# Recognition of a Bacillales Nudix protein by a helical minibinder

The target was a Nudix hydrolase domain-containing protein from Bacillales.

Target sequence: MYHIRVRAGALIIENDAVLLVEFQDENGLHYNLPAGGVERGESLVEAVKREALEEAGVEVEVGPIAFVHEIAPHLQKNISLTSPHQVSIIFECKRINDSFQLCPTSADENQTGVKWIPLSHLSRIILYPNITQHIIEYANHRRPFNLIEEHTLSYE

Starting binder, 83 residues: GSSSVSPAEKEKIEKEYESSKKAYAKAKEALQKVFDKVNELDDSADDDELDRLWNQYDKAYDDQKAQFIRLVRARKALRAANQ

The two are predicted to dock like this:
């Protein structure tokens, strides 16, 4: 049976900064949105709430879809991340009671922290997927993109 | 023109680029193998095995992302060394 891996993630923007999960290993420092695979018995909304709590230590109210990101492996023609067929649904989220911890309840391997990164500094970090421009435009206009396709992104 | 990077430094950068390509290719293959196992499960497989394979997938995906980022860094260093 052919599967498509579905993931859910949280875009949390406060005070012109985005909440990102920090990773460091022997290959360097990089950042991701809080996100992960949808599990059996879970809706997309439930998965994004769980991932925000597990990876970023925050409880969230889930808002509209900000992005849909697809990796269609047969379309990859450039040096870029190639993986099996995958779709990630990224929701705009707001923290519930913004006094809660930024210490994740179940940190992933090589995770070194959870950071607020100012939008003006996003070009200075390594973010995967490379959606810095999409995040900035969403923050300024609150207009969702229909689809972000991995094969159209540049890592040059 | 001349490069501001010594021949020895350029050789290290080239070696890292080649090593990162190999590491990334290996991580892609490992992730694809897990995905193939998910797709090969028949209807008789229990839910716990599918859940375990999806957990393995997620971990392999995180590793592939890390190796991809290594490759991106190595390619940028090589381009800078060739200017």

The site combined target strands bearing R5, R7, H30, Q86, I126 and Y128 with loops bearing H3, R40, P84 and E156. The binder faced it with two helices. All structures and binding outcomes here were computed, not measured.

## Round 1: N39D, D62K

With N39D and D62K in the binder, predicted affinity fell. In helix 1, D39 kept the asparagine's hydrogen bonds to the target's M1 and H3. In helix 2, K62 replaced a like-charge encounter with the target's D108 by a salt bridge. Neither explained the decline, although hydrogen bonds to the target's T82 backbone disappeared elsewhere. The starting design stayed.

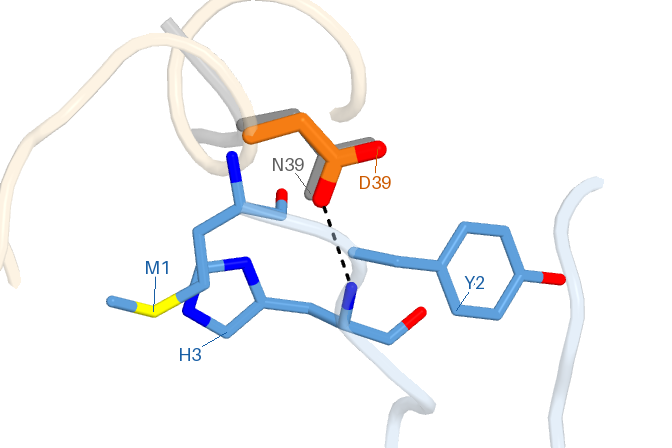
N39D beside the target's M1, Y2 and H3, with the old side chain gray, the new one orange and target residues blue. Only one of the repeated predictions is pictured each time, with dashes for its possible hydrogen bonds; some don't hold up in repeat predictions, and the text doesn't count them.

## Round 2: V38H, W54E, Y57F, F68Q

The binder carrying V38H, W54E, Y57F and F68Q was predicted to bind far more weakly than the starting design. No reliable pose emerged. Previously, V38 and W54 had rested on the target's H3, Y57 had hydrogen-bonded to its Q86, and F68 had lain against its Y128 and Y155. Trading nonpolar surface for polar groups while removing a hydroxyl probably cost too much.

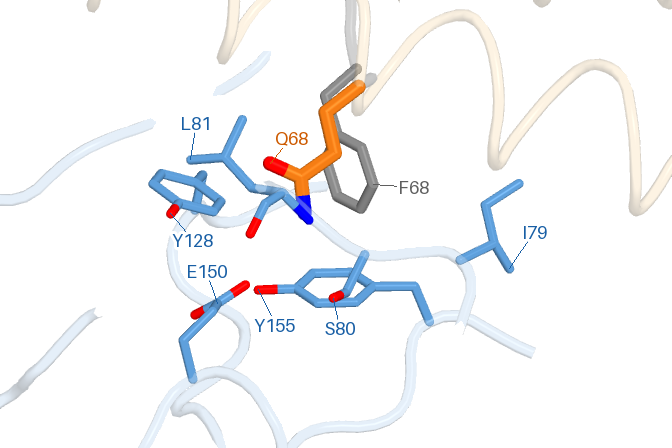
F68Q laid onto the earlier design's pose, near the target's L81, Y128 and Y155.

## Round 3: Q32M, I69V

Q32M and I69V were expected to strengthen the complex. In helix 1, Q32 had only grazed the target's P84, whereas methionine lay along T82, S83 and P84. In helix 2, the smaller valine retained isoleucine's contacts with the target's H30 and I126. Better loop coverage was a plausible cause, though neither change was tested alone. Both were carried forward.

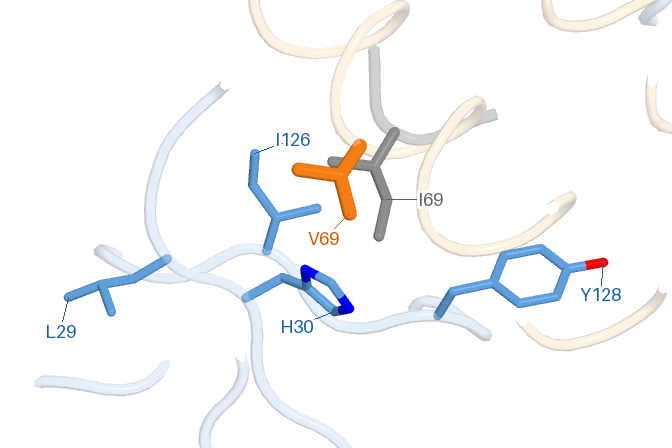
I69V near the target's H30, I126 and Y128.

## Round 4: M32F, D58E, V69Y, R75K

M32F, D58E, V69Y and R75K sent predicted binding far below the best design so far. F32 covered the same target loop, and E58 kept salt bridges to the target's R5 and R7. Y69 added hydrogen bonds to the target's N32 and Y128, while K75 traded a bond to its Y155 backbone for pairing with E156. These contacts did not explain the fall, though the binder's Y57 lost its bond to the target's Q86.

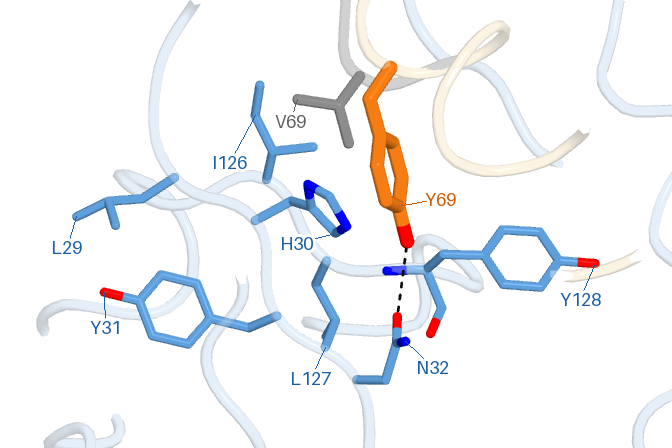
V69Y among the target's H30, N32, I126 and Y128.

## Round 5: L31M, Y57T, R73K

When L31M, Y57T and R73K were introduced, predicted affinity dropped sharply. M31 spread along the target's T82–P84 loop, but the binder's M32 lost much of its hold there. T57 still touched the target's P84 without reaching R5 or Q86. K73 lacked arginine's hydrogen bonds to the target backbone at N27 and L29, so both helices appeared to have lost support.

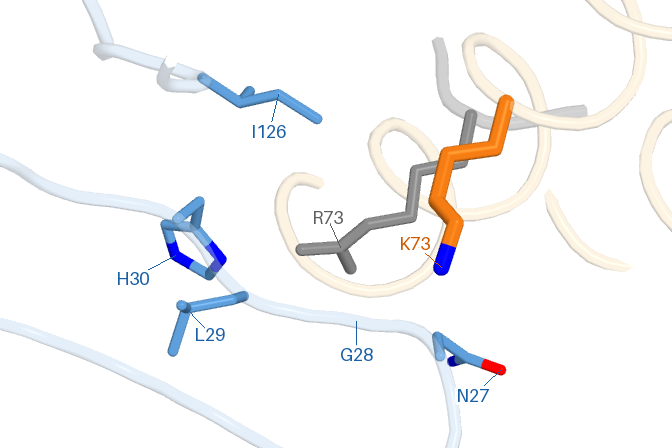
R73K beside the target's N27, G28, L29 and I126.

## Round 6: K28R, N39H, Y61N

The variant with K28R, N39H and Y61N bound much more weakly in the model. R28 exchanged a hydrogen bond to the target's S83 for backbone bonds at I79 and T82. H39 lost the bonds to the target's M1 backbone and H3 side chain. N61 still bonded to the target's Q86 but lacked tyrosine's packing against R7 and Y128, suggesting that this bond could not substitute for the ring.

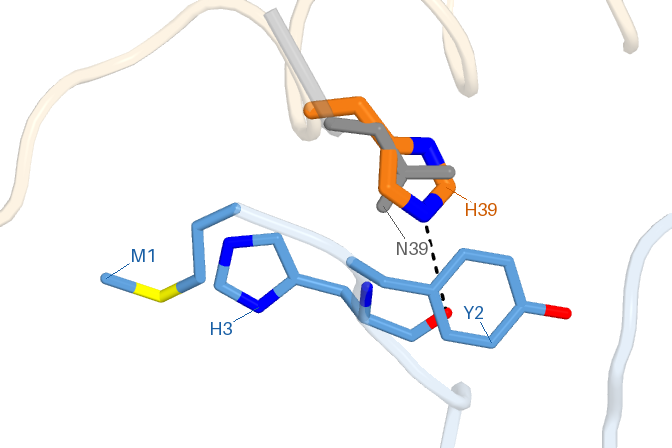
N39H near the target's M1, Y2 and H3.

## Round 7: N39M, D43L

N39M and D43L were expected to weaken the complex greatly. The binder could not be placed with confidence. Its loop residue D43 had merely brushed the target's M1, whereas N39 had bonded to both the backbone and side chain of the target's H3. Methionine cannot reproduce an amide's hydrogen bonding, making it the likelier culprit.

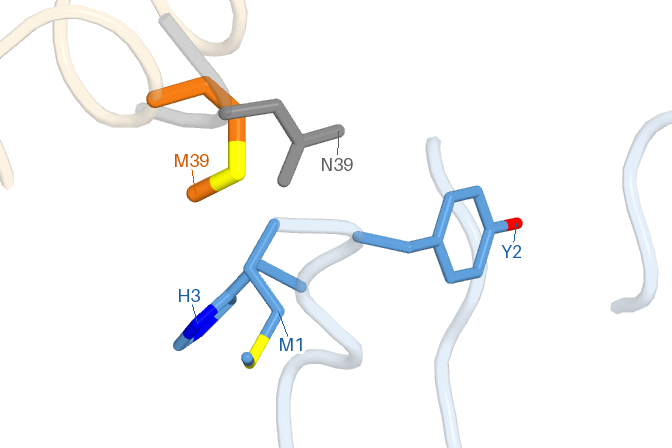
N39M alongside the target's M1, Y2 and H3.

## Round 8: D51N, Y57P, R75K

With D51N, Y57P and R75K, computed binding was far down. The pose was uncertain. D51N removed the charge that had paired with the target's R40, and R75K altered a residue bonded to its Y155 backbone. Proline at 57 removed the ring lying on the target's R5 and P84 and, lacking a backbone NH, may have distorted helix 2.

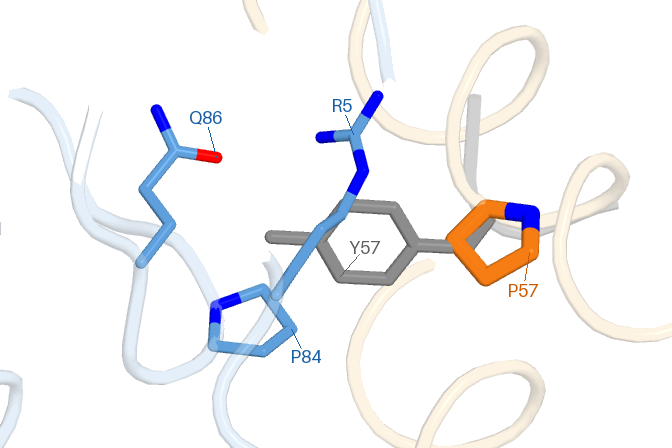
Y57P near the target's R5, P84 and Q86.

## Round 9: F35Y, K65I, R73Y

Putting F35Y, K65I and R73Y into the binder raised predicted affinity. Y35 kept its packing on the target's H3 and P84 and added a hydrogen bond to the H3 backbone. I65 removed a positive charge near the target's R7 and settled against H30 and Y128. Y73 preserved the bond to the target's L29 backbone while covering G28 and I126. Each could have contributed, and all three were kept.

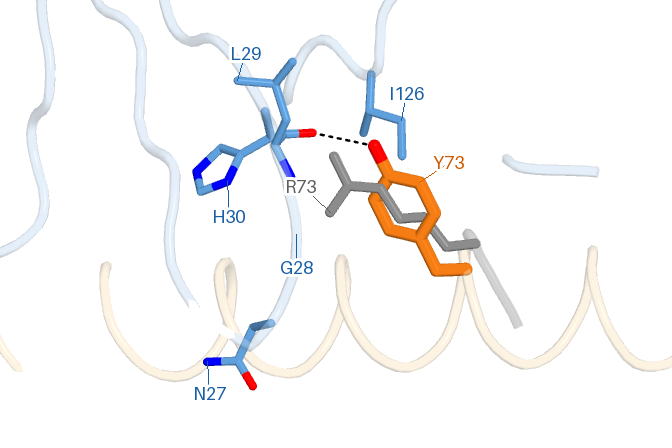
R73Y beside the target's G28, L29 and I126.

## Round 10: A25S, D58M, I65L, F68L

The combination A25S, D58M, I65L and F68L was predicted to bind far more weakly than the best design so far. It found no dependable pose. A25 had been peripheral, but D58M removed the acid paired with the target's R5. The leucines reshaped the surface facing the target's Y128, possibly compounding that loss.

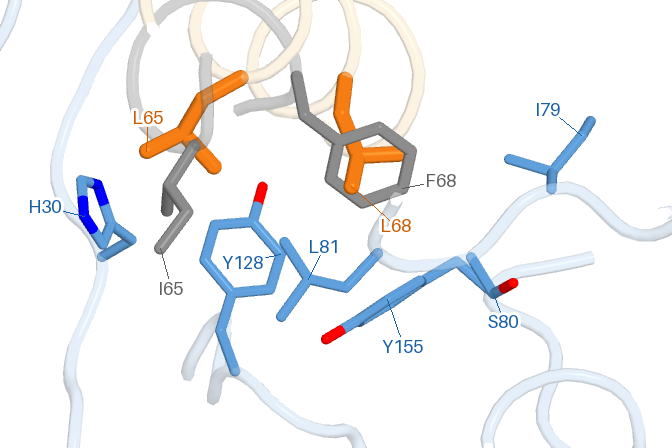
F68L and I65L near the target's H30, Y128 and Y155.

## Round 11: L31V, Y61V, I65M, R75V

L31V, Y61V, I65M and R75V were expected to loosen the complex substantially. V31 and M65 kept their predecessors' partners. V61, however, no longer reached the target's R7 or Q86, and V75 gave up the salt bridge to its E156. The binder's Y57 also lost its bond to that Q86. Valine seemed too short and nonpolar for positions 61 and 75.

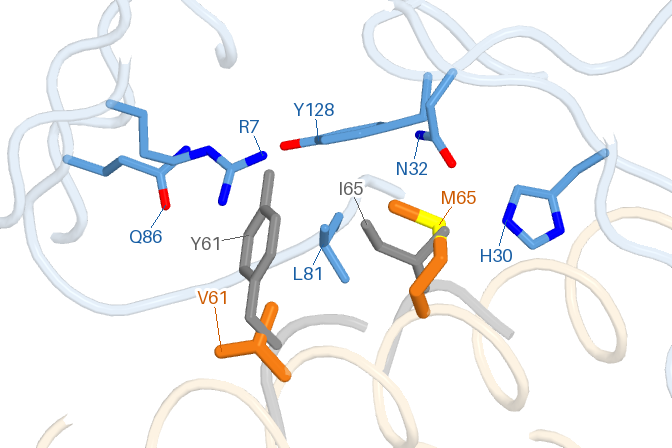
I65M and Y61V near the target's R7, H30, Q86 and Y128.

## Round 12: L31F, D58E, Y61F, R70Y

L31F, D58E, Y61F and R70Y took modelled binding steeply down. No trustworthy arrangement was found. New rings replaced side chains that had touched the target's P84 and N27, and the acid facing its R5 grew longer. F61 lacked the hydroxyl for bonding to the target's Q86, a possible but unisolated cause.

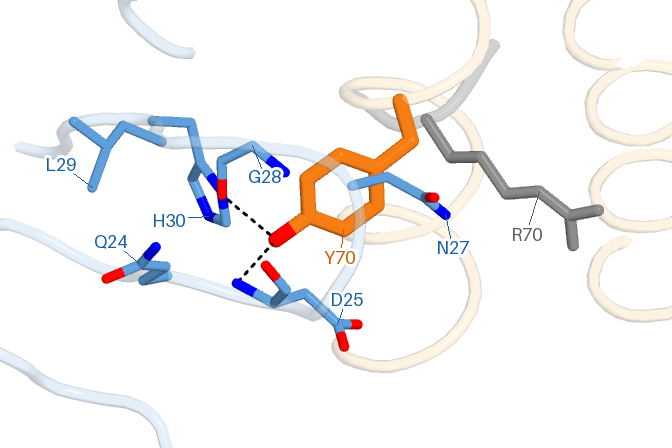
R70Y near the target's D25, N27 and G28.

## Round 13: L31T, M32K, Y57G, D62N

Once L31T, M32K, Y57G and D62N were made, predicted affinity fell heavily. T31 and K32 only skimmed the target's T82, and G57 made no lasting contact, so all three abandoned the target's P84. N62 removed the like charge near the target's D108, but any relief was apparently outweighed by the lost packing.

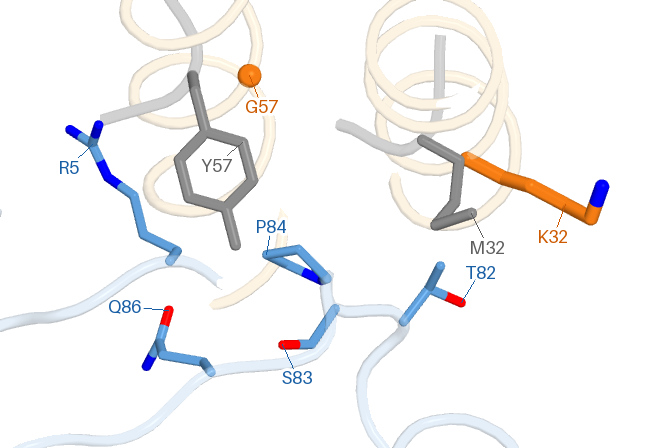
M32K and Y57G near the target's R5, T82, P84 and Q86.

## Round 14: Y24F, L31I, D47S

The binder with Y24F, L31I and D47S was predicted to bind about as strongly as the best design so far. F24 lost contact with the target's L81, while I31 stayed on its P84. S47 touched the target's R40 without the former salt bridge, which suggested that this pairing was dispensable. The changes were not adopted.

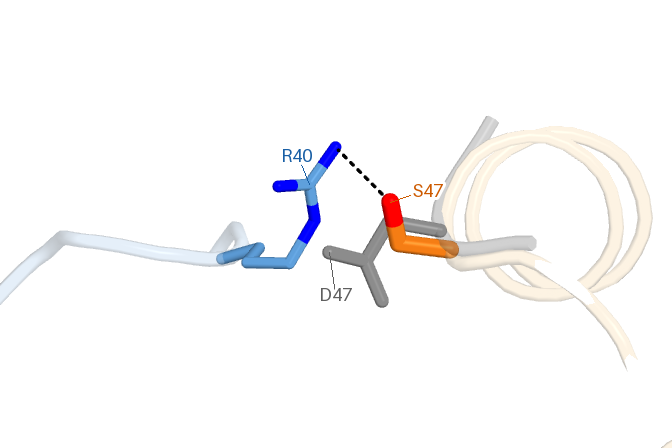
D47S beside the target's R40.

## Round 15: N39I, W54K, D62H, Q67S

N39I, W54K, D62H and Q67S were expected to weaken the complex severely. The binder's placement was unresolved. D62 and Q67 had offered little favorable contact. Isoleucine, though, could not supply N39's side-chain bonds to the target's H3, and lysine replaced the ring covering the target's H3 and R5 with a potentially repulsive charge.

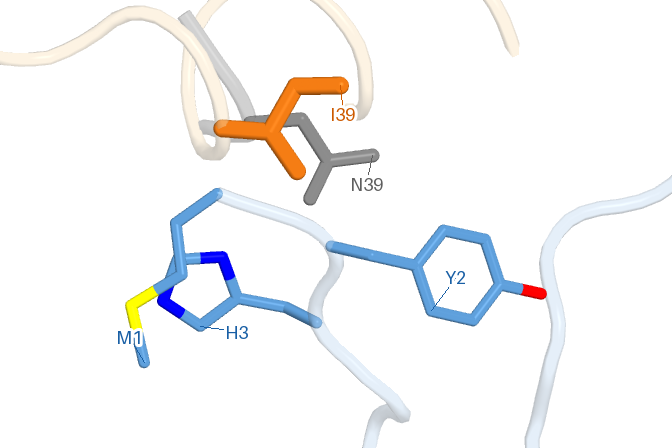
N39I laid onto the earlier design's pose, beside the target's M1, Y2 and H3.

## Round 16: Y24Q, A25L, Y57R, D58A

For Y24Q, A25L, Y57R and D58A, predicted binding was far lower. No convincing pose remained. The first two altered the edge near the target's L81. The others put a positive charge where tyrosine had lain on the target's R5 and removed that arginine's acidic partner, probably a poor match for this basic patch.

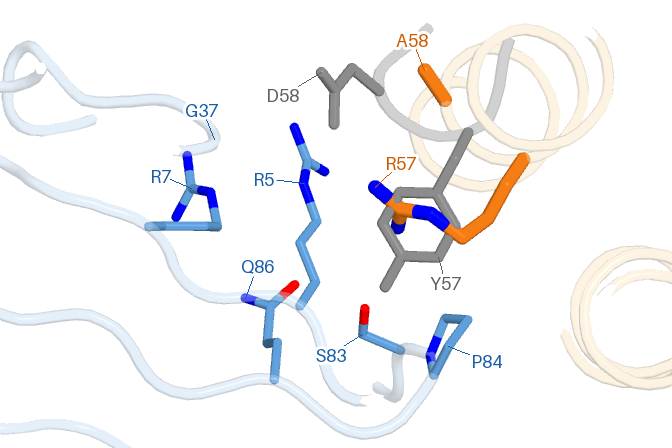
Y57R and D58A near the target's R5, R7, P84 and Q86.

## Round 17: I65Y, A66N, Y73F

With I65Y, A66N and Y73F in place, predicted affinity declined greatly. Y65 and N66 gained hydrogen bonds to the target's N32 and H30, respectively. Yet Y65 lost isoleucine's packing on that H30, and F73 lost the bond to the target's L29 backbone. The binder's Y57 also let go of the target's Q86, hinting at a wider disturbance of the fit.

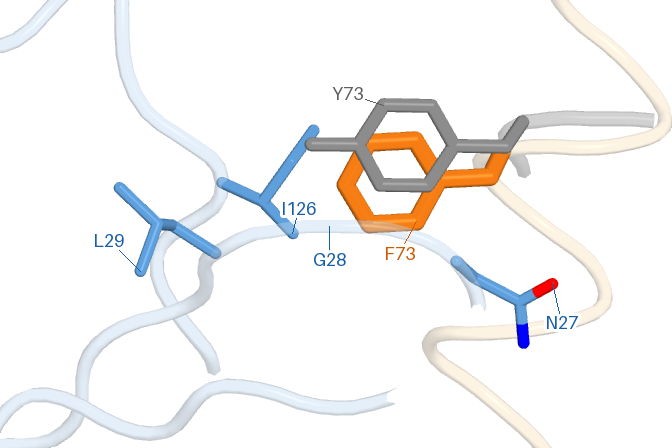
Y73F near the target's N27, G28, L29 and I126.

## Round 18: D47E, W54F, Y57E

The design bearing D47E, W54F and Y57E bound more weakly in the prediction. E47 maintained the salt bridge to the target's R40. The smaller F54 touched the target's R5 but no longer H3. E57 paired with that R5 while giving up the target's P84 and Q86, so charge complementarity seemed insufficient to replace the lost aromatic surface.

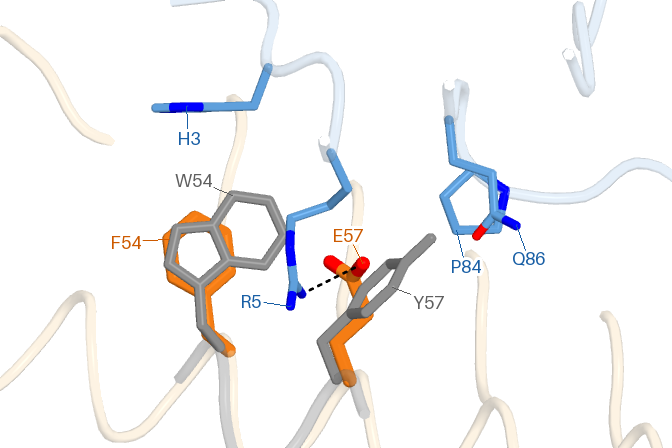
Y57E and W54F near the target's H3, R5, P84 and Q86.

## Round 19: K28N, L31W, V38I, K76R

K28N, L31W, V38I and K76R were expected to strengthen the complex. N28 bonded to the target's T82 backbone, where lysine had bonded to S83. W31 and I38 presented larger nonpolar side chains to the same target partners, P84 and H3. R76 reached the target's I126, where lysine had made no stable contact. Fuller packing may have accounted for the gain, and all four were kept.

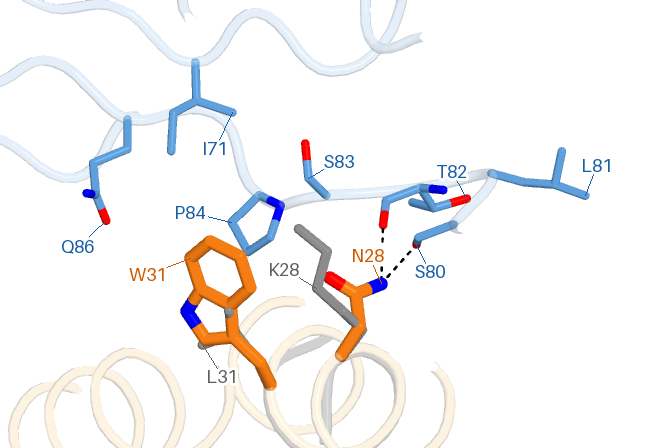
K28N and L31W near the target's T82, S83 and P84.

## The resulting design

Round 19 gave the best design overall, combining its changes with those of rounds 3 and 9. It had a confidently modelled interface and was predicted to bind far better than the start.

Final sequence: GSSSVSPAEKEKIEKEYESSKKAYAKANEAWMKVYDKINELDDSADDDELDRLWNQYDKAYDDQIAQFVRLVYARRALRAANQ

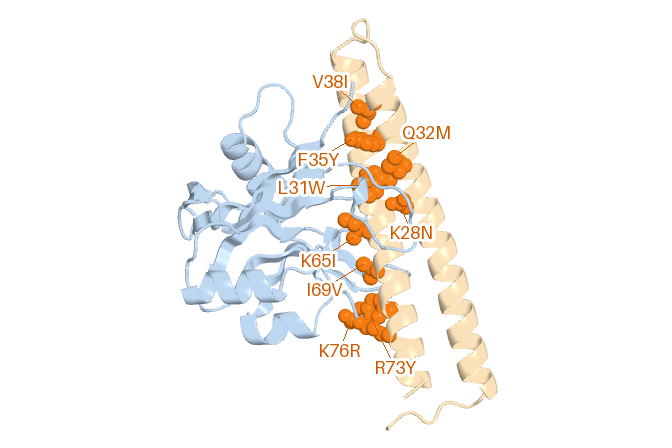
The whole final complex, with the target pale blue, the binder pale orange and side chains differing from the start as orange spheres.

## What this target wants from a binder

The predictions favored a helix 1 that covered the target's P84 loop and H3 with bulky, largely nonpolar side chains: W31, M32, Y35 and I38. Hydrogen bonds from the binder's N28, Y35 and N39 accompanied that packing.

On helix 2, they favored W54, Y57 and Y61 across the target's R5, R7 and Q86, with both tyrosines bonding to Q86. The binder's I65, F68, V69 and Y73 covered the target's H30, I126 and Y128. Acidic D51 and D58 met the target's R40 and R5, while R75 and R79 met its E156.

Every variant replacing the binder's N39, W54, Y57, D58, Y61 or F68 fared worse in the predictions, although always alongside other changes. Positions 24 and 47 appeared more tolerant. The predictions argued against shrinking the central aromatics, placing positive charge near the target's arginines, or sacrificing established packing for a new polar bond.